# Editing a nanobody against a Flavobacteriales exodeoxyribonuclease

The target, an exodeoxyribonuclease from Flavobacteriales: MKIISYNINGIRSGINKGLSDWIESSNPDILCLQEIKAFPEQIDTNIFDQLGYNHYWFSSEKKGYSGVGILCKEKPIHVEYGIGLSSIDQEGRVLRIDMKNLSIISLYLPSGNNMKKRLNFKFFFMKNFFSHVKKIRNQFNHLIICGDYNICHHEIDIYDPMKHQEISGFLPEEREWMTHFLNLGFVDSFRNCVQEAHHYSWWSYRSNARKNNKGWRIDYVMVSSSLKEKIRNAYLLSDVKLSDHCPVVLEIY

The starting nanobody (both chains are numbered sequentially, without antibody numbering): EVQLVESGGGLVQPGGSLRLSCTTSTSGYIIGALGWYRQAPGKQRELVASIFPRDITYYADSMKGRFTISRDNARNTVFLEMNNLTTEDTAVYYCNAWAFPPGEVFSDYWGQGTQVTVSS

Predicted structure:
Amino acid sequence: MKIISYNINGIRSGINKGLSDWIESSNPDILCLQEIKAFPEQIDTNIFDQLGYNHYWFSSEKKGYSGVGILCKEKPIHVEYGIGLSSIDQEGRVLRIDMKNLSIISLYLPSGNNMKKRLNFKFFFMKNFFSHVKKIRNQFNHLIICGDYNICHHEIDIYDPMKHQEISGFLPEEREWMTHFLNLGFVDSFRNCVQEAHHYSWWSYRSNARKNNKGWRIDYVMVSSSLKEKIRNAYLLSDVKLSDHCPVVLEIY
Amino acid sequence: EVQLVESGGGLVQPGGSLRLSCTTSTSGYIIGALGWYRQAPGKQRELVASIFPRDITYYADSMKGRFTISRDNARNTVFLEMNNLTTEDTAVYYCNAWAFPPGEVFSDYWGQGTQVTVSS
């Protein structure tokens, strides 16, 4: 089974840049998308139907902002929109599909990088999402949480960590939260397979950051501990440039 | 064990102010957040305000501009300053800690509550 997480930074822009062709060639069983920046009626979903994918979308109430989606070859038995808290769910940041033996979440954790107001919201989101996952964790034997977490867990996950100690995405408190989140019973699938430095999932458009690999690993496929022994491979597709992020791939038996 | 003791509730006239205090005992726990919640008669408990490390704060929309959460780590106390109170603010106010004990995961801990009544 092949599962991919991809912050597309605008689904319509991604489609124009060749998203359909990339999906066809990569052939995932499940694709989790973040930062859709569109209402469902604005998306040319027929291209996904033609590729044999069911598709589910959870948009922000705010136009052209946030939003998550999931494409899946097999039809889920249930789809859950949000976590049940309107202050969070109005931004369209959490979408779950339930299969018979596996549940998948597409997560777009808010960035804290613009204003103190957004950093305040990020920490509020982190607490409530943590509590939500803790509540539901025992309902699902196999749970995978894909997405843009907007947090680099360790120094190995960020270019020049000493310069970023006071910046949202690498705050000590954000990194500590990620450690506690894994202690709910999850494995960072990429770091289970790859221990080497200089692997990132996002680069600023500024200052030739991507060309110079001045990146951040903020996109994860977190797998429940029950799936650890089923991890076949995990990797980043850093050469896929349909957005300022790259895809994160998990292959399980 | 986490223990939370609220004080400072009481009767106040509309437009008045109150300051709630919560003394925290969190020996050996890692604190992820402290906060205030309230429950009016016949209603569900709702968030009023939270305070996170680095004095990062979040307020429910209906409380913004009227309420201020703060803390004094030296005295292990969290405060809620409430201004321009209305009858709609009448509720039991609960201190909350979101804390992580060694070997376990974050959980919510609650005080017993303090009554705030806004009446002319």

All structures and effects on binding here are computed predictions, not measurements.

## Round 1: Pro53 to Gly and Val105 to Pro

Do the binder edits Pro53 to Gly and Val105 to Pro reduce predicted affinity for the target?

Yes, they reduce it. In CDR2, Pro53 rests against the target's Glu173, whereas glycine makes no lasting contact. In CDR3, Val105 touches the target's Lys134, Asn183 and Leu184, and proline keeps only Leu184.

Binder Arg54 also loses its salt bridge to target Glu166, and new bonds from binder Asp55 to target Lys116 and from binder Asn96 to target Lys127 apparently fail to compensate. Either edit could disturb its loop, since glycine frees a backbone and proline restricts it. The starting design remains the parent sequence.

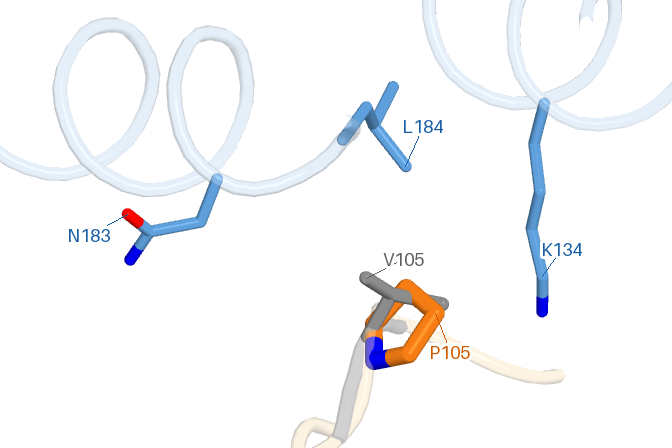
Val105 to Pro beside target Lys134, Asn183 and Leu184, with the old side chain gray, the new one orange and the target's residues blue. Only one of the repeated predictions is pictured each time, with dashes for its possible hydrogen bonds; some don't hold up in repeat predictions, and the text doesn't count them.

## Round 2: Arg54 to Asp and Phe106 to Met

What verdict would you give Arg54 to Asp together with Phe106 to Met?

Very unfavourable: predicted binding falls sharply. Arg54, in CDR2, forms salt bridges with the target's Glu166 and Glu173, while Phe106, in CDR3, lies against target Phe130 and His180. The variant has no reliable placement on the target. Aspartate would put a negative charge beside acidic residues, and methionine lacks the flat ring, so either could be responsible. Neither is kept.

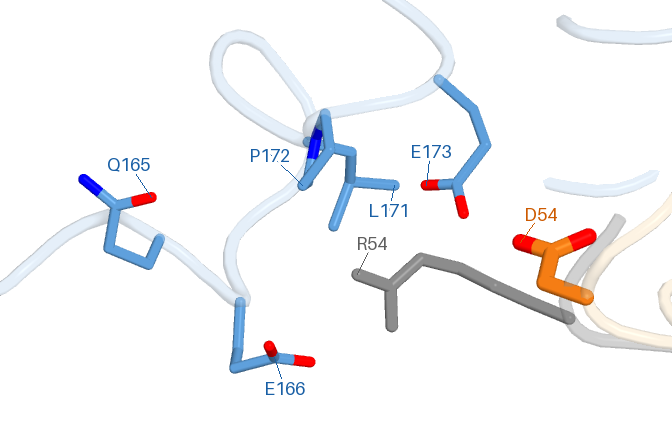
Arg54 to Asp, laid onto the earlier design's pose, near target Glu166, Leu171 and Glu173.

## Round 3: Phe52 to His

What would you expect from changing Phe52 to His?

Expect much weaker binding, going by the prediction. Phe52, in CDR2, nestles against Phe123, Phe124 and Lys127 on a target helix. With histidine, the complex cannot be modelled with confidence. A smaller, more polar ring probably makes a poor partner for this greasy patch, and Phe52 stays.

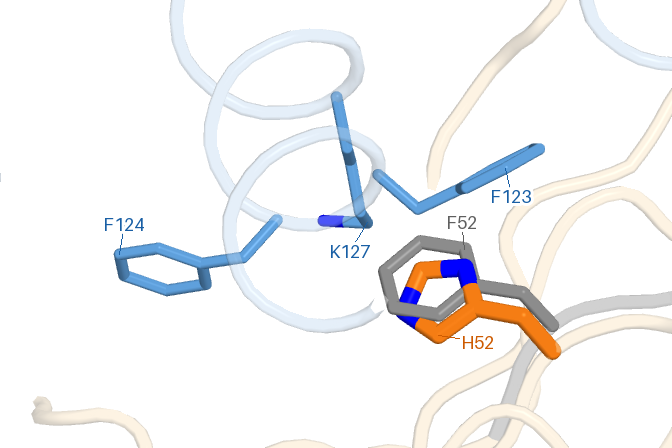
Phe52 to His with target Phe123, Phe124 and Lys127.

## Round 4: Tyr58 to Gln and Val105 to Tyr

What's the likely effect of Tyr58 to Gln with Val105 to Tyr?

A large predicted loss in binding. Tyr58, in CDR2, covers the target's Phe121 and Phe124, and Val105 sits by target Lys134, Asn183 and Leu184. No dependable binding arrangement emerges for the variant. Glutamine gives up aromatic packing and tyrosine may crowd the valine's site, but this round cannot separate the two. The parent sequence is unchanged.

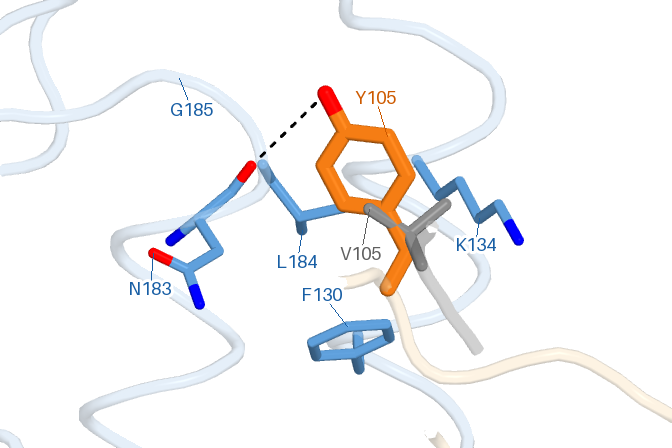
Val105 to Tyr among target Phe130, Lys134, Asn183 and Leu184.

## Round 5: Phe106 to Tyr

A quick check on Phe106 to Tyr: gain, loss or wash?

A predicted gain. Like phenylalanine, tyrosine packs against the target's Phe130 and His180, and its backbone hydrogen-bonds to target Lys134. These unchanged contacts do not explain the improvement, although the added hydroxyl may suit a site near target Glu176. Tyr106 enters the parent sequence.

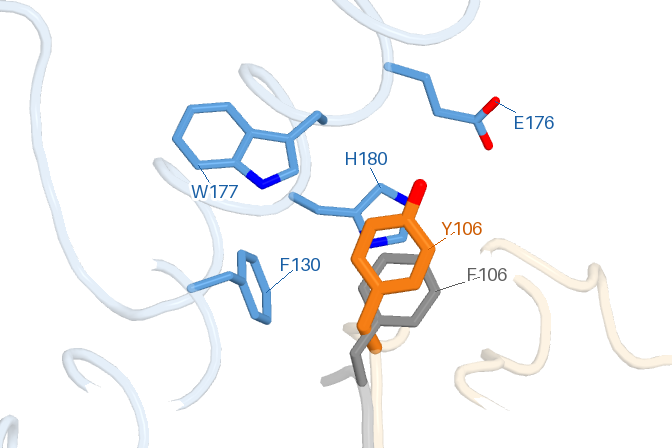
Phe106 to Tyr with target Phe130, Glu176, Trp177 and His180.

## Round 6: Phe52 to Ile

Does Phe52 to Ile lower the binder's predicted affinity?

Yes, by a wide margin. The ring that meets target Phe123, Phe124 and Lys127 is gone, and the binder's position becomes uncertain. Isoleucine is hydrophobic and histidine is aromatic, yet neither substitutes well. The site seems to need size, flatness and nonpolar character together, so Phe52 is retained.

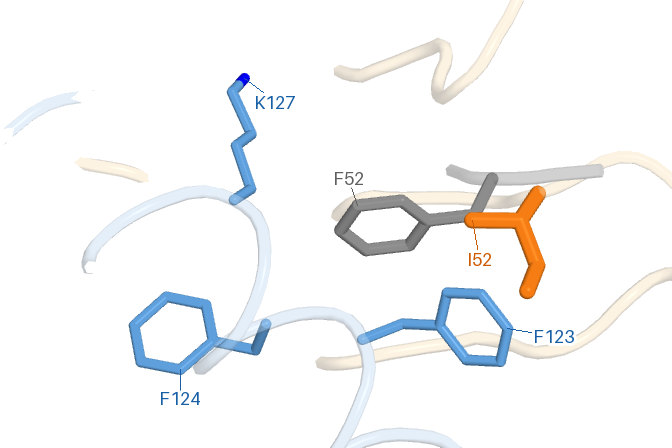
Phe52 to Ile with target Phe123, Phe124 and Lys127.

## Round 7: Pro53 to Arg and Phe100 to Tyr

How would you judge Pro53 to Arg combined with Phe100 to Tyr?

Favourable: predicted binding goes up. Arg53 keeps proline's contact with target Glu173 and adds a salt bridge to target Glu176. In CDR3, Tyr100 preserves the ring's packing on target Glu176 and His180 while adding a hydrogen bond to Glu176.

Binder Tyr106 now hydrogen-bonds to that glutamate too. Binder Val105 trades target Leu184 for Phe130 and His180, and binder Glu104 loses a backbone bond to His180. Surrounding Glu176 with a positive charge and hydroxyl donors plausibly explains the gain, though neither edit can be credited alone. Both join Tyr106 in the parent sequence.

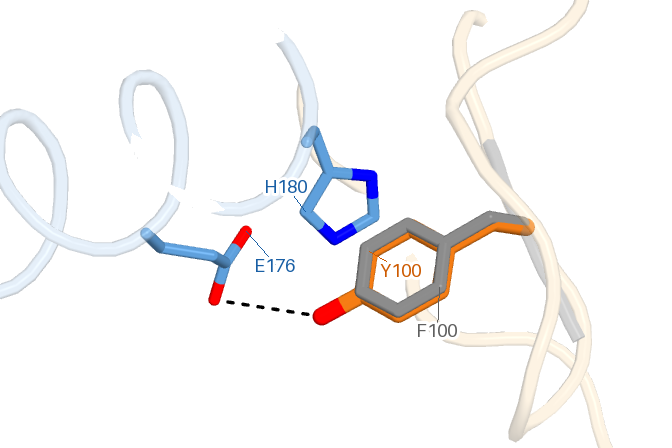
Phe100 to Tyr beside target Glu176 and His180.

## Round 8: Arg54 to Ile and Tyr58 to Val

What should happen with Arg54 to Ile and Tyr58 to Val?

Expect weaker binding, according to the model. Ile54 still touches target Glu173 but cannot form arginine's salt bridges to it and Glu166. Val58 keeps target Phe124 but no longer reaches Phe121, and binder Phe52 loses contact with Phe124. Both charge pairing and aromatic coverage shrink, and either may account for the decline. Both edits are dropped.

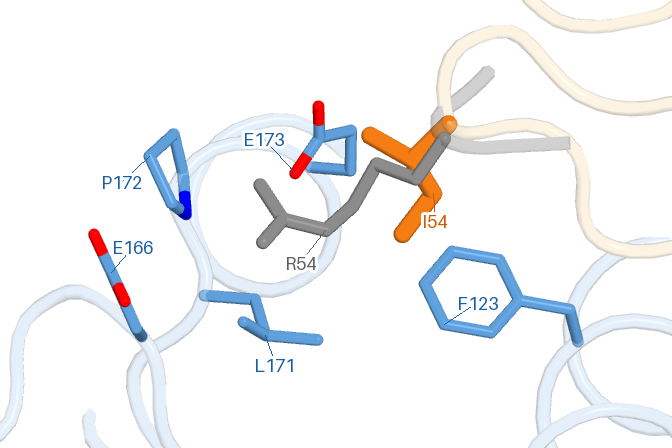
Arg54 to Ile near target Phe123, Glu166 and Glu173.

## Round 9: Arg53 to His and Tyr106 to Leu

What is the probable effect of Arg53 to His with Tyr106 to Leu?

A steep loss in predicted binding. His53 touches target Glu173 but lacks the salt bridge to Glu176. Leu106 still meets target Phe130 and His180, but gives up tyrosine's packing on Trp177, its hydrogen bond to Glu176 and its backbone bond to His180.

Neighbouring binder residues also lose packing: Tyr100 on target Glu176, and Val105 on target Phe130 and His180. Together the edits appear to unravel the network around Glu176, and the parent sequence stands.

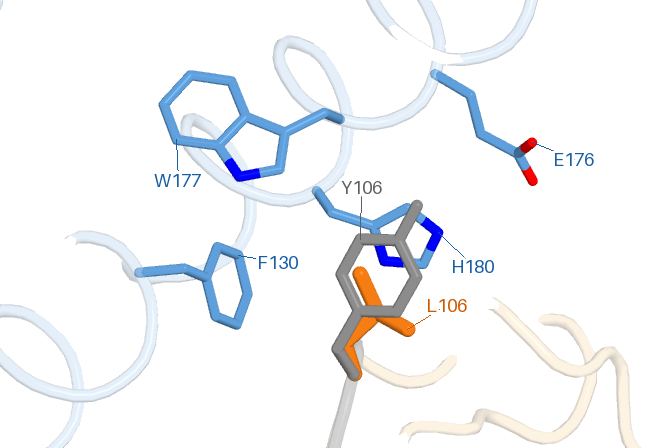
Tyr106 to Leu with target Phe130, Glu176, Trp177 and His180.

## Round 10: Thr57 to Ser and Tyr106 to Glu

Is Thr57 to Ser plus Tyr106 to Glu a gain, a loss or a wash?

A large predicted loss. Thr57, in CDR2, makes a backbone hydrogen bond to target Asn120, which serine could in principle keep. Glu106 would replace a ring among target Phe130, Trp177 and His180 with a negative charge close to Glu176. That makes it the likelier culprit, but the edits come together and the variant gives no trustworthy pose to inspect. Neither is carried forward.

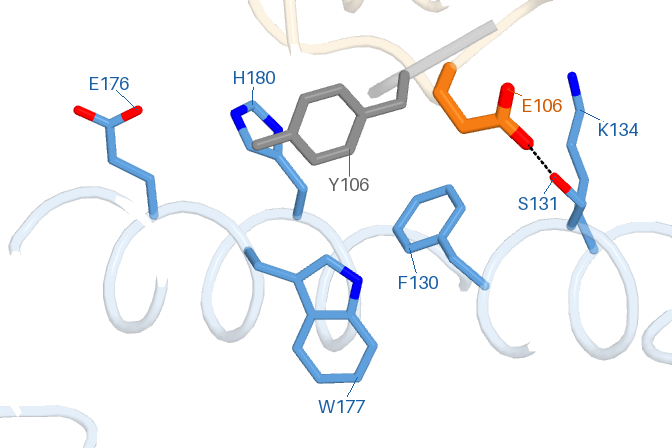
Tyr106 to Glu near target Phe130, Lys134, Glu176, Trp177 and His180.

## Round 11: Val105 to Ile

Does Val105 to Ile weaken predicted binding?

No, it leaves it about as it is. Isoleucine retains valine's contacts with target Phe130, His180 and Asn183 and also reaches Leu184. The site seems to accept a slightly larger branched side chain without rewarding it, so Val105 stays.

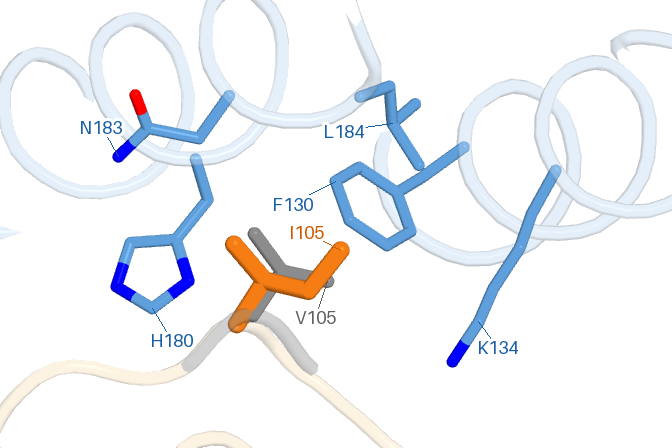
Val105 to Ile among target Phe130, His180, Asn183 and Leu184.

## Round 12: Glu104 to Gln

What is your verdict on Glu104 to Gln?

Neutral: predicted binding is essentially flat. This CDR3 residue only grazes target His180, whether as the acid or the amide. Its charge probably matters little so far out on the rim, and the parent sequence keeps Glu104.

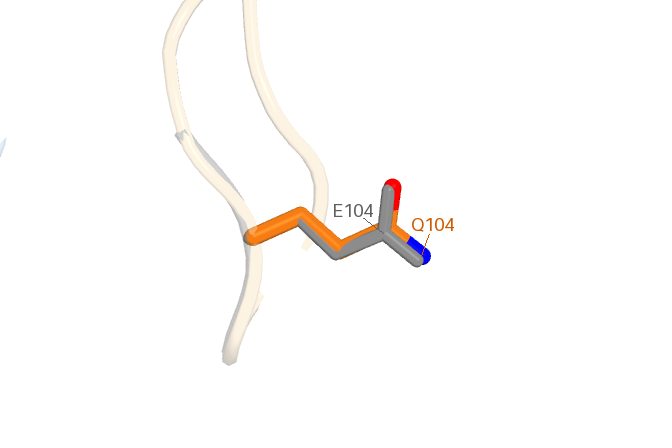
Glu104 to Gln, with no target residue close enough to be drawn.

## Round 13: Val105 to Pro and Tyr106 to Phe

What would you expect from Val105 to Pro along with Tyr106 to Phe?

Expect a drop in predicted binding. Pro105 touches only target Leu184, abandoning valine's contacts with Phe130, His180 and Asn183. Phe106 still packs on target Phe130 and His180, but loses Trp177, the hydrogen bond to Glu176 and the backbone bond to His180.

The result agrees with the preference for tyrosine in round 5. Proline may contribute, as it may in round 1, but it is not tested alone in either. Both edits are set aside.

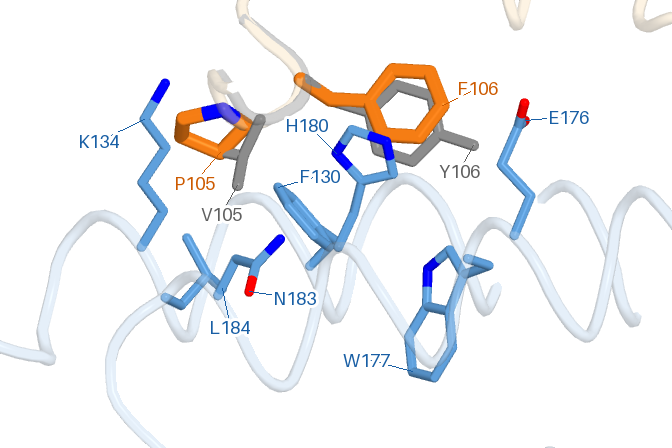
Tyr106 to Phe and Val105 to Pro near target Phe130, Glu176, Trp177, His180 and Leu184.

## Round 14: Asp55 to Lys

What is Asp55 to Lys likely to do?

It makes no real change to predicted binding. Both side chains at this CDR2 position merely brush target Lys116. Reversing the charge might be expected to cause repulsion, but the contact is presumably too slight to matter. Asp55 remains.

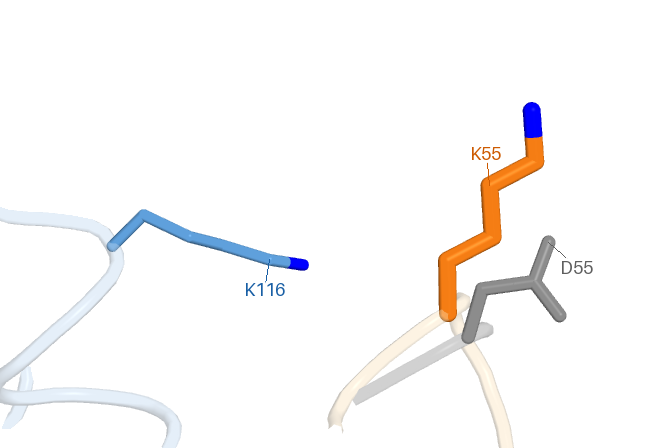
Asp55 to Lys beside target Lys116.

## What this target wants from a binder

The best design comes from round 7 and carries Pro53 to Arg, Phe100 to Tyr and Phe106 to Tyr. Its interface is modelled with confidence, and it is predicted to bind far better than the starting nanobody.

Its sequence: EVQLVESGGGLVQPGGSLRLSCTTSTSGYIIGALGWYRQAPGKQRELVASIFRRDITYYADSMKGRFTISRDNARNTVFLEMNNLTTEDTAVYYCNAWAYPPGEVYSDYWGQGTQVTVSS

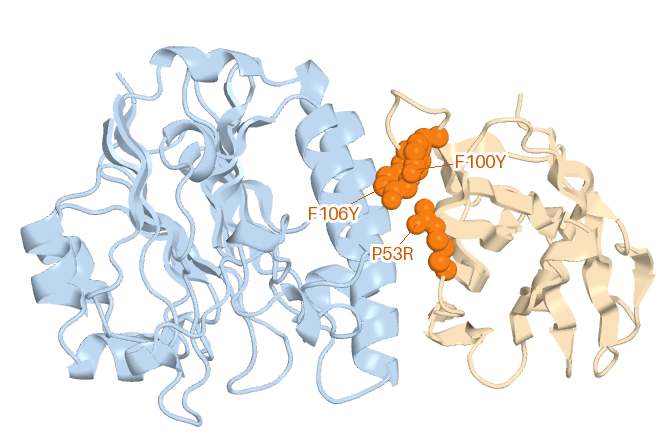
The whole final complex, with the target pale blue, the binder pale orange and the side chains that differ from the start as orange spheres.

The predictions favour aromatic rings against the target's Phe121, Phe123 and Phe124. Binder Phe52 has the clearest support, with Tyr58 alongside it. Nearby, target Lys127 is held by a hydrogen bond from binder Tyr37, a salt bridge from Asp108 and packing from Trp98, though these positions are untested.

Against the target's acidic Glu166, Glu173 and Glu176, the predictions favour arginines at binder positions 53 and 54 and tyrosines at 100 and 106. Tyr106 offers both a ring for target Phe130, Trp177 and His180 and a hydroxyl for Glu176. The evidence for positions 53, 54, 58 and 100 comes only from paired edits. Binder position 105 suits valine or isoleucine, while 55 and 104 tolerate the charge changes tried.

The predictions argue against replacing the binder's Phe52 with a smaller or more polar residue. With less certainty, they also discourage removing the rings at 58 and 106, giving up the arginines, placing acids at 54 or 106, and putting proline or a bulky ring at 105.